An aspartate near the end of a helix sits at the centre of this site on a DUF4262 domain-containing protein from Branchiibius, meeting an antibody Fv backbone to backbone. Every structure and every effect on binding here comes from computation, not experiment.

The target: MARMTRESWRRQRDSDLRAKIRRYGYTVLHIGGGCDDPACTEPHSPLSEQFGYTVGLTEHGHPELLVSGLVALDSYRLLNNLGHNIVDHGDRLRPGELIDFGGFGIGAVVEIEDSSRQLTVANEFYRVPYRLPIAALRVVVAGSDRFN

The starting Fv, numbered sequentially along each chain: VH: QVQLQQSDAELVKPGASVKISCKASGYDITYYRMHWVKQKPEQGLEWIGYILPYDGSTKYNEKFKGKATLTADKSSSTAYMQLNSLTSEDSAVYFCKMGATAYWGQGTTLTVSS VL: DIVMTQSQKFMSTSLGNRVSVTCKASQNVNNYLAWFQQKPGQSPKTLIYSASIRASGVPDRFTGSGSGTDFTLTINNVQSEDLAEYFCQQSSGLTLTFGGGTKLEIK

The predicted pose of the binder on its target:
Amino acid sequence: MARMTRESWRRQRDSDLRAKIRRYGYTVLHIGGGCDDPACTEPHSPLSEQFGYTVGLTEHGHPELLVSGLVALDSYRLLNNLGHNIVDHGDRLRPGELIDFGGFGIGAVVEIEDSSRQLTVANEFYRVPYRLPIAALRVVVAGSDRFN
Amino acid sequence: QVQLQQSDAELVKPGASVKISCKASGYDITYYRMHWVKQKPEQGLEWIGYILPYDGSTKYNEKFKGKATLTADKSSSTAYMQLNSLTSEDSAVYFCKMGATAYWGQGTTLTVSS
Amino acid sequence: DIVMTQSQKFMSTSLGNRVSVTCKASQNVNNYLAWFQQKPGQSPKTLIYSASIRASGVPDRFTGSGSGTDFTLTINNVQSEDLAEYFCQQSSGLTLTFGGGTKLEIK
């Protein structure tokens, strides 16, 4: 297989992300989980530094969602359940309410003051120049650093 | 409260076209896919397609490509489905629905009779 | 492409009984499964979404279970107003397919 150029790789990655958003209404990215390829030696970040977030909920009039302190699989599970309910059923998550996250327990959401620090792809897709970063909510679940 | 109010029943001749409306209230249609579904007596429900008014994007069941055209007008909170080249096989009740699982319109009965 | 099968087309039961309506997908649909109730002469109403979440206003005697390919709607303590047809629907990939329906009669 011919090796892709850096620019070609970025265009393919961004195209793949947009296709997922078009097909499913949103996508989930996880940061700090390392790589799964056996040939890859990149270490995982400490769990306290790992986080996952959505890209696409903005198109549904809902803040993007971010969760910290979960392994990649759990970030995908939690955020996909929430994203699916928002996109397909119209559920809305609101700060100040207790929320049942199912197998992740009771928790809440809180506003993220500056989403541009962590939700970089979502801001690249949706942020209007010279405007505040996109709206985002932090999902805080039972047993997360925020509750313990 | 969310409500989807569809246009009245239609009685039309073969070969005609019809445009069925679905007016939404109680939410902003911009952010939710409007799906359209066909139901015939003794036959199941068939998905026709959706439109997302946010960017006007559509997706159609292959069976209905060329038969149905989906549009939306955000300013009037109304989605539309146009059915062309009508035959007796198009006689059915047609529903609009908010999202995949949220709310259903009351249905519009289309009768195509020679 | 994804076929949803409800093998029971008709069911009959008595007030107070428990009934289960089954739905099988031809391939994995995760939990992107909903149940609808359609009473005679009416439009469908959402009972369950995401396989197990009750829609607003739905009595807790309706429960949904299952994931992947095998799903069940359970109606406990059946009431006379439960006379209806019940459909499952999958929404994987934002495309919808429906089961053939199960008509419930109350004796």

That aspartate is target Asp88, held by heavy-chain Ala100 and Thr101 of CDR-H3. The other heavy-chain loops reach target Glu59 to Gly61, Gly90 and Arg92, while the light chain covers the helix around target His84 and Asn85 and extends to Arg23 and Tyr24.

The first step changes heavy-chain threonine 101 to serine and light-chain serine 50 to threonine, and modelling suggests a large loss of affinity. The original threonine hydrogen-bonds to target Asp88 and His89, and the original serine, in CDR-L2, to His84 and Asn85. Both hydroxyls survive, yet the variant cannot be placed reliably, so contacts offer no explanation. The start remains the current lead.

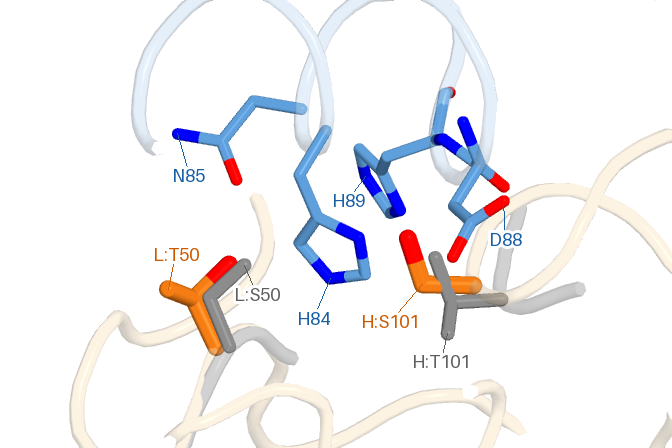
Heavy-chain threonine 101 to serine and light-chain serine 50 to threonine on the earlier pose, with old side chains gray, new ones orange, and target His84, Asn85, Asp88 and His89 blue. Here and below, any dashes link polar atoms that lie close in one sampled model; the discussion ignores those that don't recur across predictions.

For heavy-chain tyrosine 54 to arginine with light-chain leucine 94 to glycine, the model expects binding to rise. The CDR-H2 tyrosine only rests against target Glu59, whereas arginine adds a salt bridge and a hydrogen bond to its backbone. Glycine gives up CDR-L3 packing on target Arg23 and Tyr24, but heavy-chain Arg33 now bonds to the backbone of target Arg22 and Arg23, perhaps because it has more room. Both mutations carry forward.

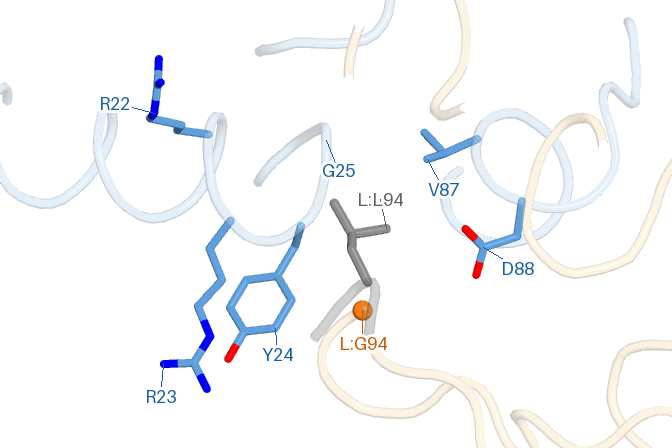
Light-chain leucine 94 to glycine, beside target Arg22, Arg23 and Tyr24.

Following heavy-chain tyrosine 31 to glutamine and light-chain tyrosine 32 to asparagine, predicted binding is greatly reduced. The CDR-H1 ring lies on target His60 and Gly61, the CDR-L1 ring on His84. No dependable pose emerges, and smaller amides may be poor substitutes for those flat surfaces. Neither is kept.

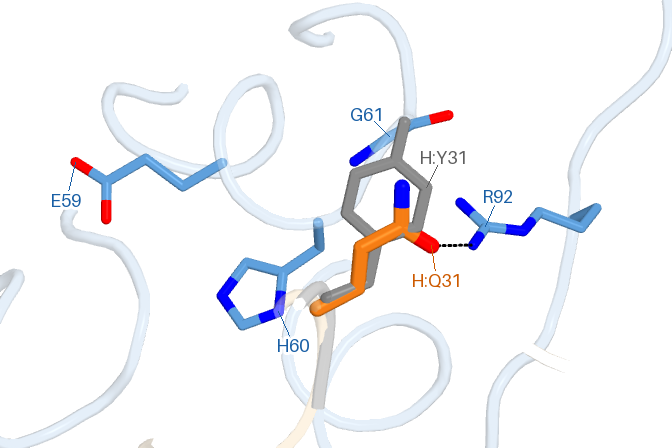
Heavy-chain tyrosine 31 to glutamine, near target His60 and Gly61.

Modelled binding under heavy-chain serine 57 to aspartate, heavy-chain alanine 100 to threonine and light-chain isoleucine 53 to asparagine is severely impaired. The serine and isoleucine only graze target Arg22 and Asn85, respectively, while the alanine sits against Asp88. I suspect crowding by the branched threonine, but the pose is too uncertain to tell. The current lead stands.

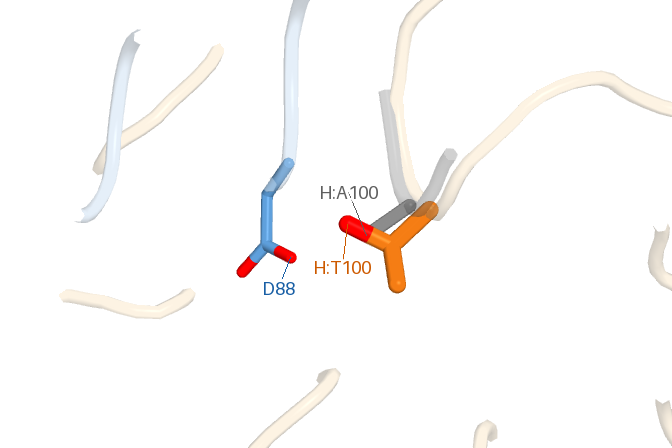
Heavy-chain alanine 100 to threonine, next to target Asp88.

With heavy-chain tyrosine 32 to isoleucine, heavy-chain arginine 54 to lysine and light-chain tyrosine 32 to leucine introduced, predicted affinity falls steeply. Isoleucine cannot reproduce the tyrosine's hydrogen bond to target Arg92, lysine offers Glu59 the same charge in another shape, and leucine removes the ring against His84. The variant finds no convincing placement and is dropped.

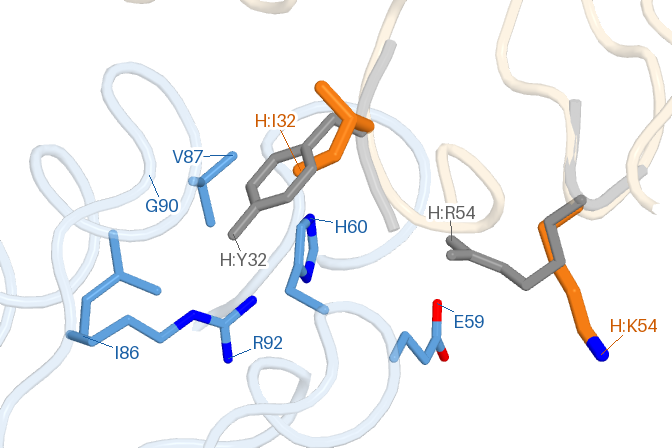
Heavy-chain tyrosine 32 to isoleucine and arginine 54 to lysine on the earlier pose, with target Glu59, Val87, Gly90 and Arg92.

Upon heavy-chain leucine 52 to isoleucine, light-chain serine 92 to isoleucine and light-chain glycine 93 to aspartate, modelling suggests a gain in affinity. The isoleucines brush target Arg22 and Tyr24, respectively, where their predecessors make no lasting contact. The aspartate, like the glycine, skims target Arg23 and Tyr24, and its charge may suit this basic patch. Light-chain Ser50 picks up a hydrogen bond to target His84, while heavy-chain Arg54 loses its salt bridge. These shifts hardly explain the gain, but all three mutations join the current lead.

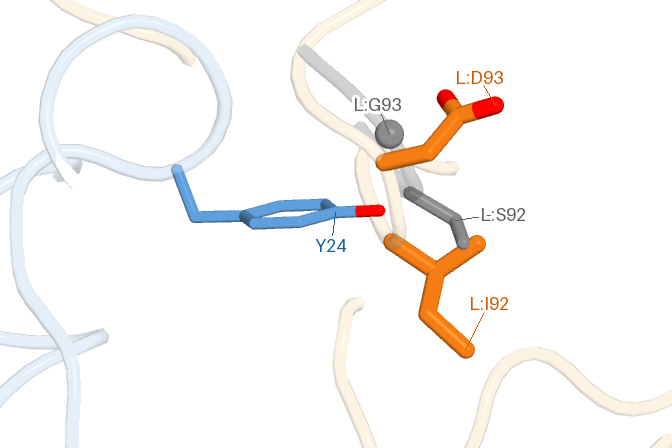
Light-chain glycine 93 to aspartate and serine 92 to isoleucine, beside target Tyr24.

For heavy-chain alanine 102 to isoleucine and light-chain serine 50 to asparagine, binding is expected to fall. Isoleucine extends the packing from target His89 to Asp88 and Gly90, but neighbouring heavy-chain Thr101 loses some hydrogen bonding to target Asp88 and His89. Asparagine bonds to target Asn81 instead of His84 and Asn85. The added packing apparently fails to repay these losses, and both are discarded.

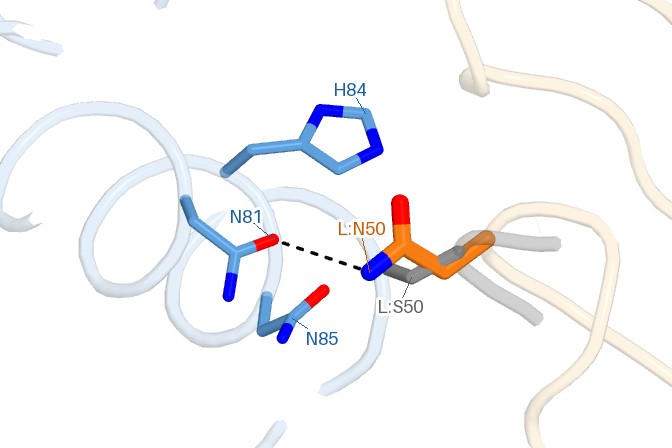
Light-chain serine 50 to asparagine, with target Asn81, His84 and Asn85.

Following three heavy-chain mutations, arginine 33 to lysine, glycine 99 to arginine and alanine 100 to arginine, computed binding is sharply reduced. The original arginine bonds to the backbone of target Arg22 and Arg23, and the small residues lie by Asp88. Although their charge suits an aspartate, the new arginines may be too bulky here. No trustworthy pose tests that idea, and the current lead is unchanged.

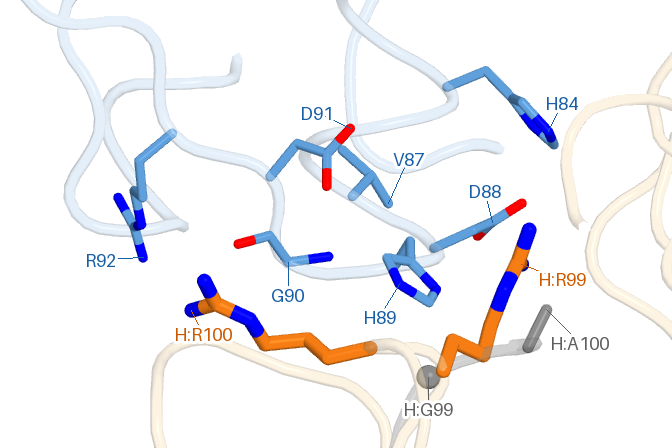
Heavy-chain glycine 99 and alanine 100, each to arginine, on the earlier pose around target Val87, Asp88 and His89.

Under heavy-chain tyrosine 32 to asparagine and light-chain isoleucine 92 to valine, predicted binding is badly impaired. Asparagine finds the backbone of target Val87 but gives up the packing on Gly90 and the bond to Arg92, while valine loses a faint touch on Tyr24. The tyrosine's reach seems the larger loss. Neither mutation stays.

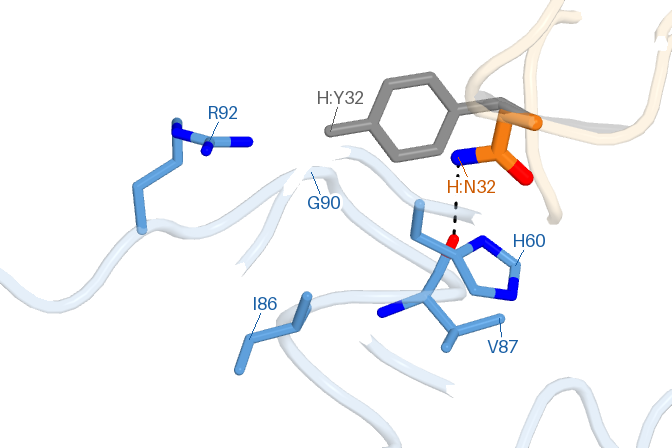
Heavy-chain tyrosine 32 to asparagine, among target Val87, Gly90 and Arg92.

With heavy-chain threonine 30 to tyrosine, heavy-chain methionine 98 to arginine and light-chain tyrosine 49 to phenylalanine, modelled affinity drops far. The threonine and methionine scarcely reach target Glu59 and Asp88, respectively. The framework tyrosine lies across target Asn85, His89 and Asp91 and hydrogen-bonds to Asp91, for which phenylalanine lacks the hydroxyl. The pose is unresolved, so blame is uncertain, and all three are set aside.

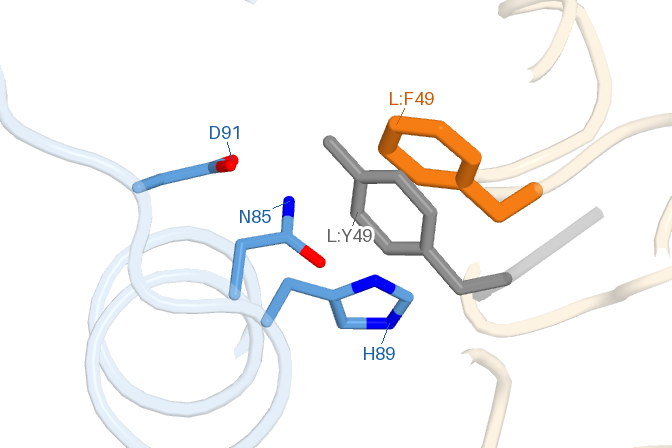
Light-chain tyrosine 49 to phenylalanine, by target Asn85, His89 and Asp91.

The next step takes heavy-chain tyrosine 32 to histidine, light-chain tyrosine 32 to lysine and light-chain serine 50 to aspartate, and modelling suggests a heavy loss of affinity. Histidine settles on target Val87 instead of Gly90 and Arg92, much as asparagine does. Lysine keeps the packing on target His84, while aspartate bonds to Asn85 but no longer to His84. Lost hydrogen bonds are a plausible cause, and the current lead holds.

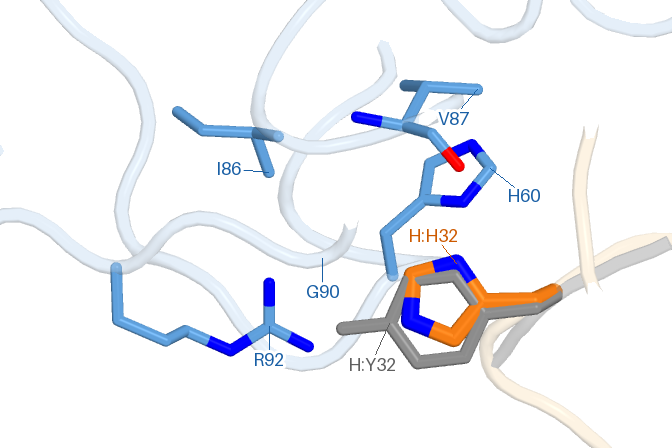
Heavy-chain tyrosine 32 to histidine, among target Val87, Gly90 and Arg92.

For heavy-chain arginine 33 to serine and light-chain tyrosine 32 to glutamine, the model expects binding to fall a long way. Serine is probably too short to reach the backbone of target Arg22 and Arg23, and glutamine removes the ring from His84. The variant has no clear pose and goes no further.

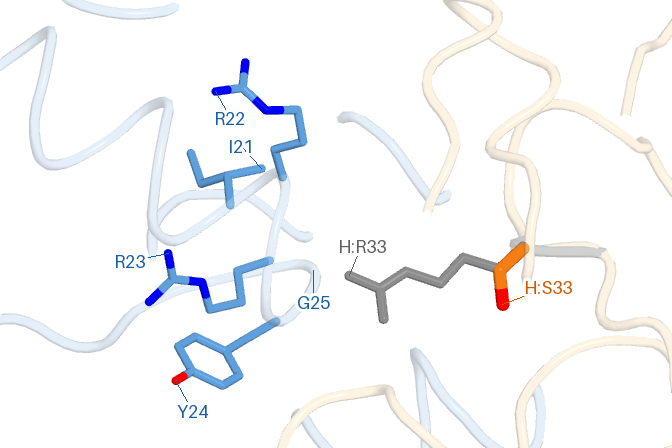
Heavy-chain arginine 33 to serine on the earlier pose, near target Arg22 and Arg23.

Following heavy-chain methionine 34 to isoleucine and light-chain tyrosine 32 to arginine, predicted binding is enhanced. Neither methionine nor isoleucine contacts the target consistently. Arginine preserves the tyrosine's packing on target His84 and adds hydrogen bonds to Asn81 and His84, as a flat guanidinium rich in donors can. That makes it the likelier contributor, though it is not tested alone. Both enter the current lead.

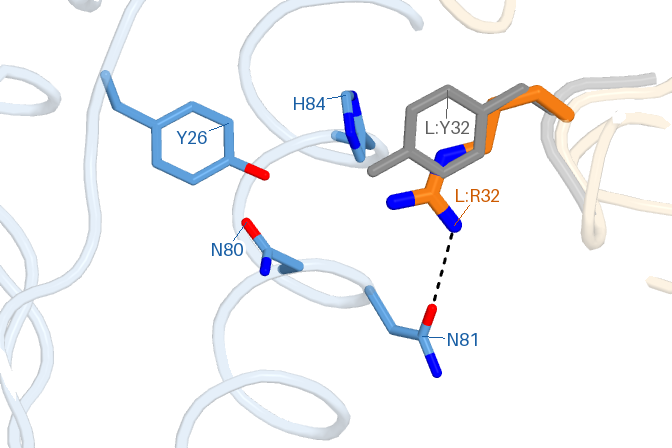
Light-chain tyrosine 32 to arginine, with target Asn81 and His84.

Computed binding under heavy-chain tyrosine 31 to asparagine and heavy-chain alanine 102 to aspartate is strongly impaired. Asparagine still touches target His60 but trades packing on Gly61 for a bond to its backbone. Aspartate loses the alanine's contact with target His89 and may be repelled by nearby Asp88 and Asp91. Neither is retained.

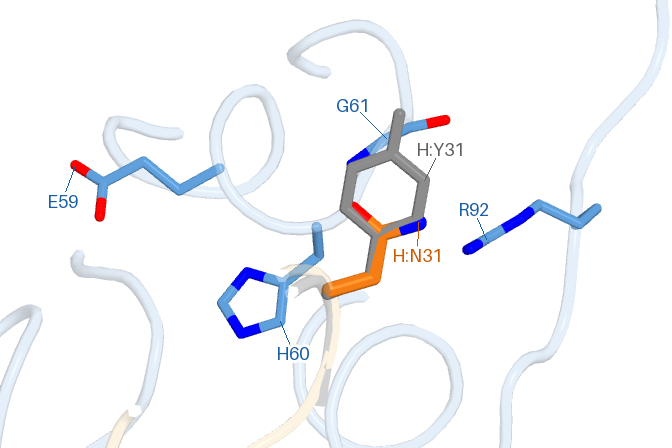
Heavy-chain tyrosine 31 to asparagine, near target His60 and Gly61.

With heavy-chain arginine 54 to tyrosine and heavy-chain threonine 101 to proline introduced, predicted affinity plunges. The reversion removes the arginine that bonds to target Glu59. Proline has neither a backbone NH nor a hydroxyl, so it probably disrupts the threonine's bonds to target Asp88 and His89, although no reliable pose shows this. The pair is dropped.

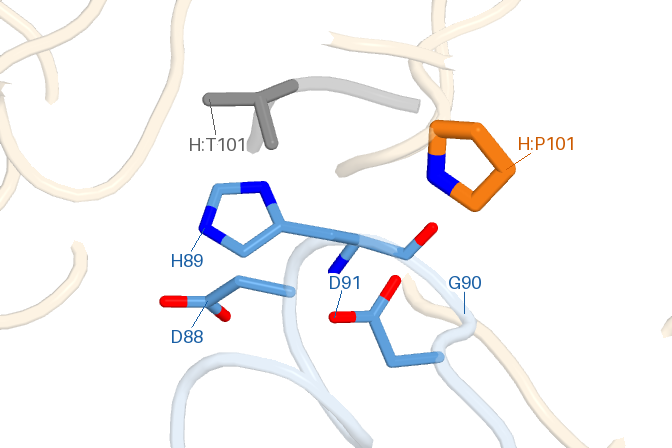
Heavy-chain threonine 101 to proline on the earlier pose, against target Asp88 and His89.

Upon heavy-chain isoleucine 52 to leucine and light-chain arginine 32 to phenylalanine, modelling suggests a loss of affinity. The isoleucine by now packs against target Arg22, which leucine fails to hold. Phenylalanine covers target His84 but cannot make the arginine's hydrogen bonds to it and Asn81. Either loss could matter, and neither mutation is kept.

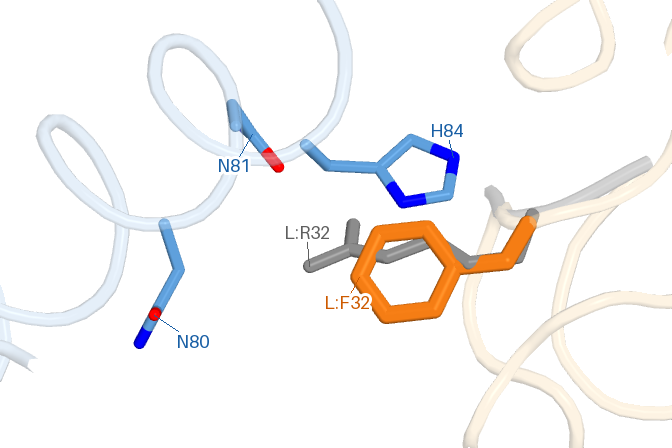
Light-chain arginine 32 to phenylalanine, with target Asn80, Asn81 and His84.

The best design therefore carries heavy-chain Ile34, Ile52 and Arg54 with light-chain Arg32, Ile92, Asp93 and Gly94. It is predicted to bind far better than the start, through a confidently modelled interface.

Its sequence: VH: QVQLQQSDAELVKPGASVKISCKASGYDITYYRIHWVKQKPEQGLEWIGYIIPRDGSTKYNEKFKGKATLTADKSSSTAYMQLNSLTSEDSAVYFCKMGATAYWGQGTTLTVSS VL: DIVMTQSQKFMSTSLGNRVSVTCKASQNVNNRLAWFQQKPGQSPKTLIYSASIRASGVPDRFTGSGSGTDFTLTINNVQSEDLAEYFCQQSIDGTLTFGGGTKLEIK

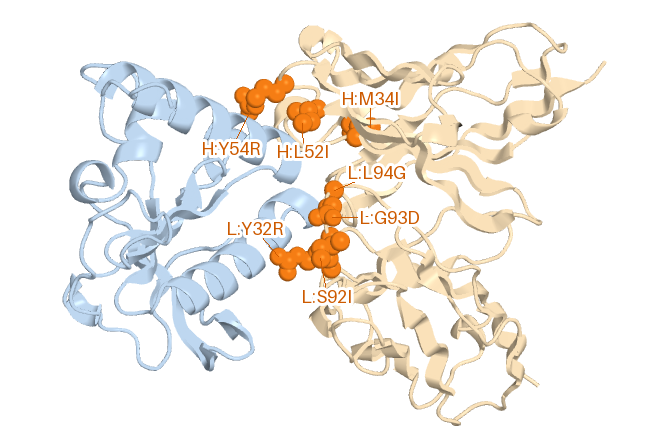
The whole final complex, target pale blue and binder pale orange, with side chains that differ from the start as orange spheres.

The predictions favor a compact CDR-H3, with heavy-chain Ala100, Thr101 and Ala102 close against target Asp88 and His89. Around it they favor tyrosines: heavy-chain Tyr31 on target His60 and Gly61, heavy-chain Tyr32 reaching target Gly90 and Arg92, and light-chain Tyr49 bonding to target Asp91. The small light-chain Ser50 suits target Asn85.

Farther out they favor long hydrogen-bond donors: heavy-chain Arg33 for the backbone of target Arg22 and Arg23, heavy-chain Arg54 for target Glu59, and light-chain Arg32 for target Asn81 and His84. Heavy-chain Ile52 and Asp55 give target Arg22 packing and a salt bridge. Since mutations always come in groups, each preference is an inference, but the predictions argue against bulk, charge or proline in this CDR-H3, against shortening the heavy-chain tyrosines at 31 and 32, and against trading hydrogen bonds for packing alone.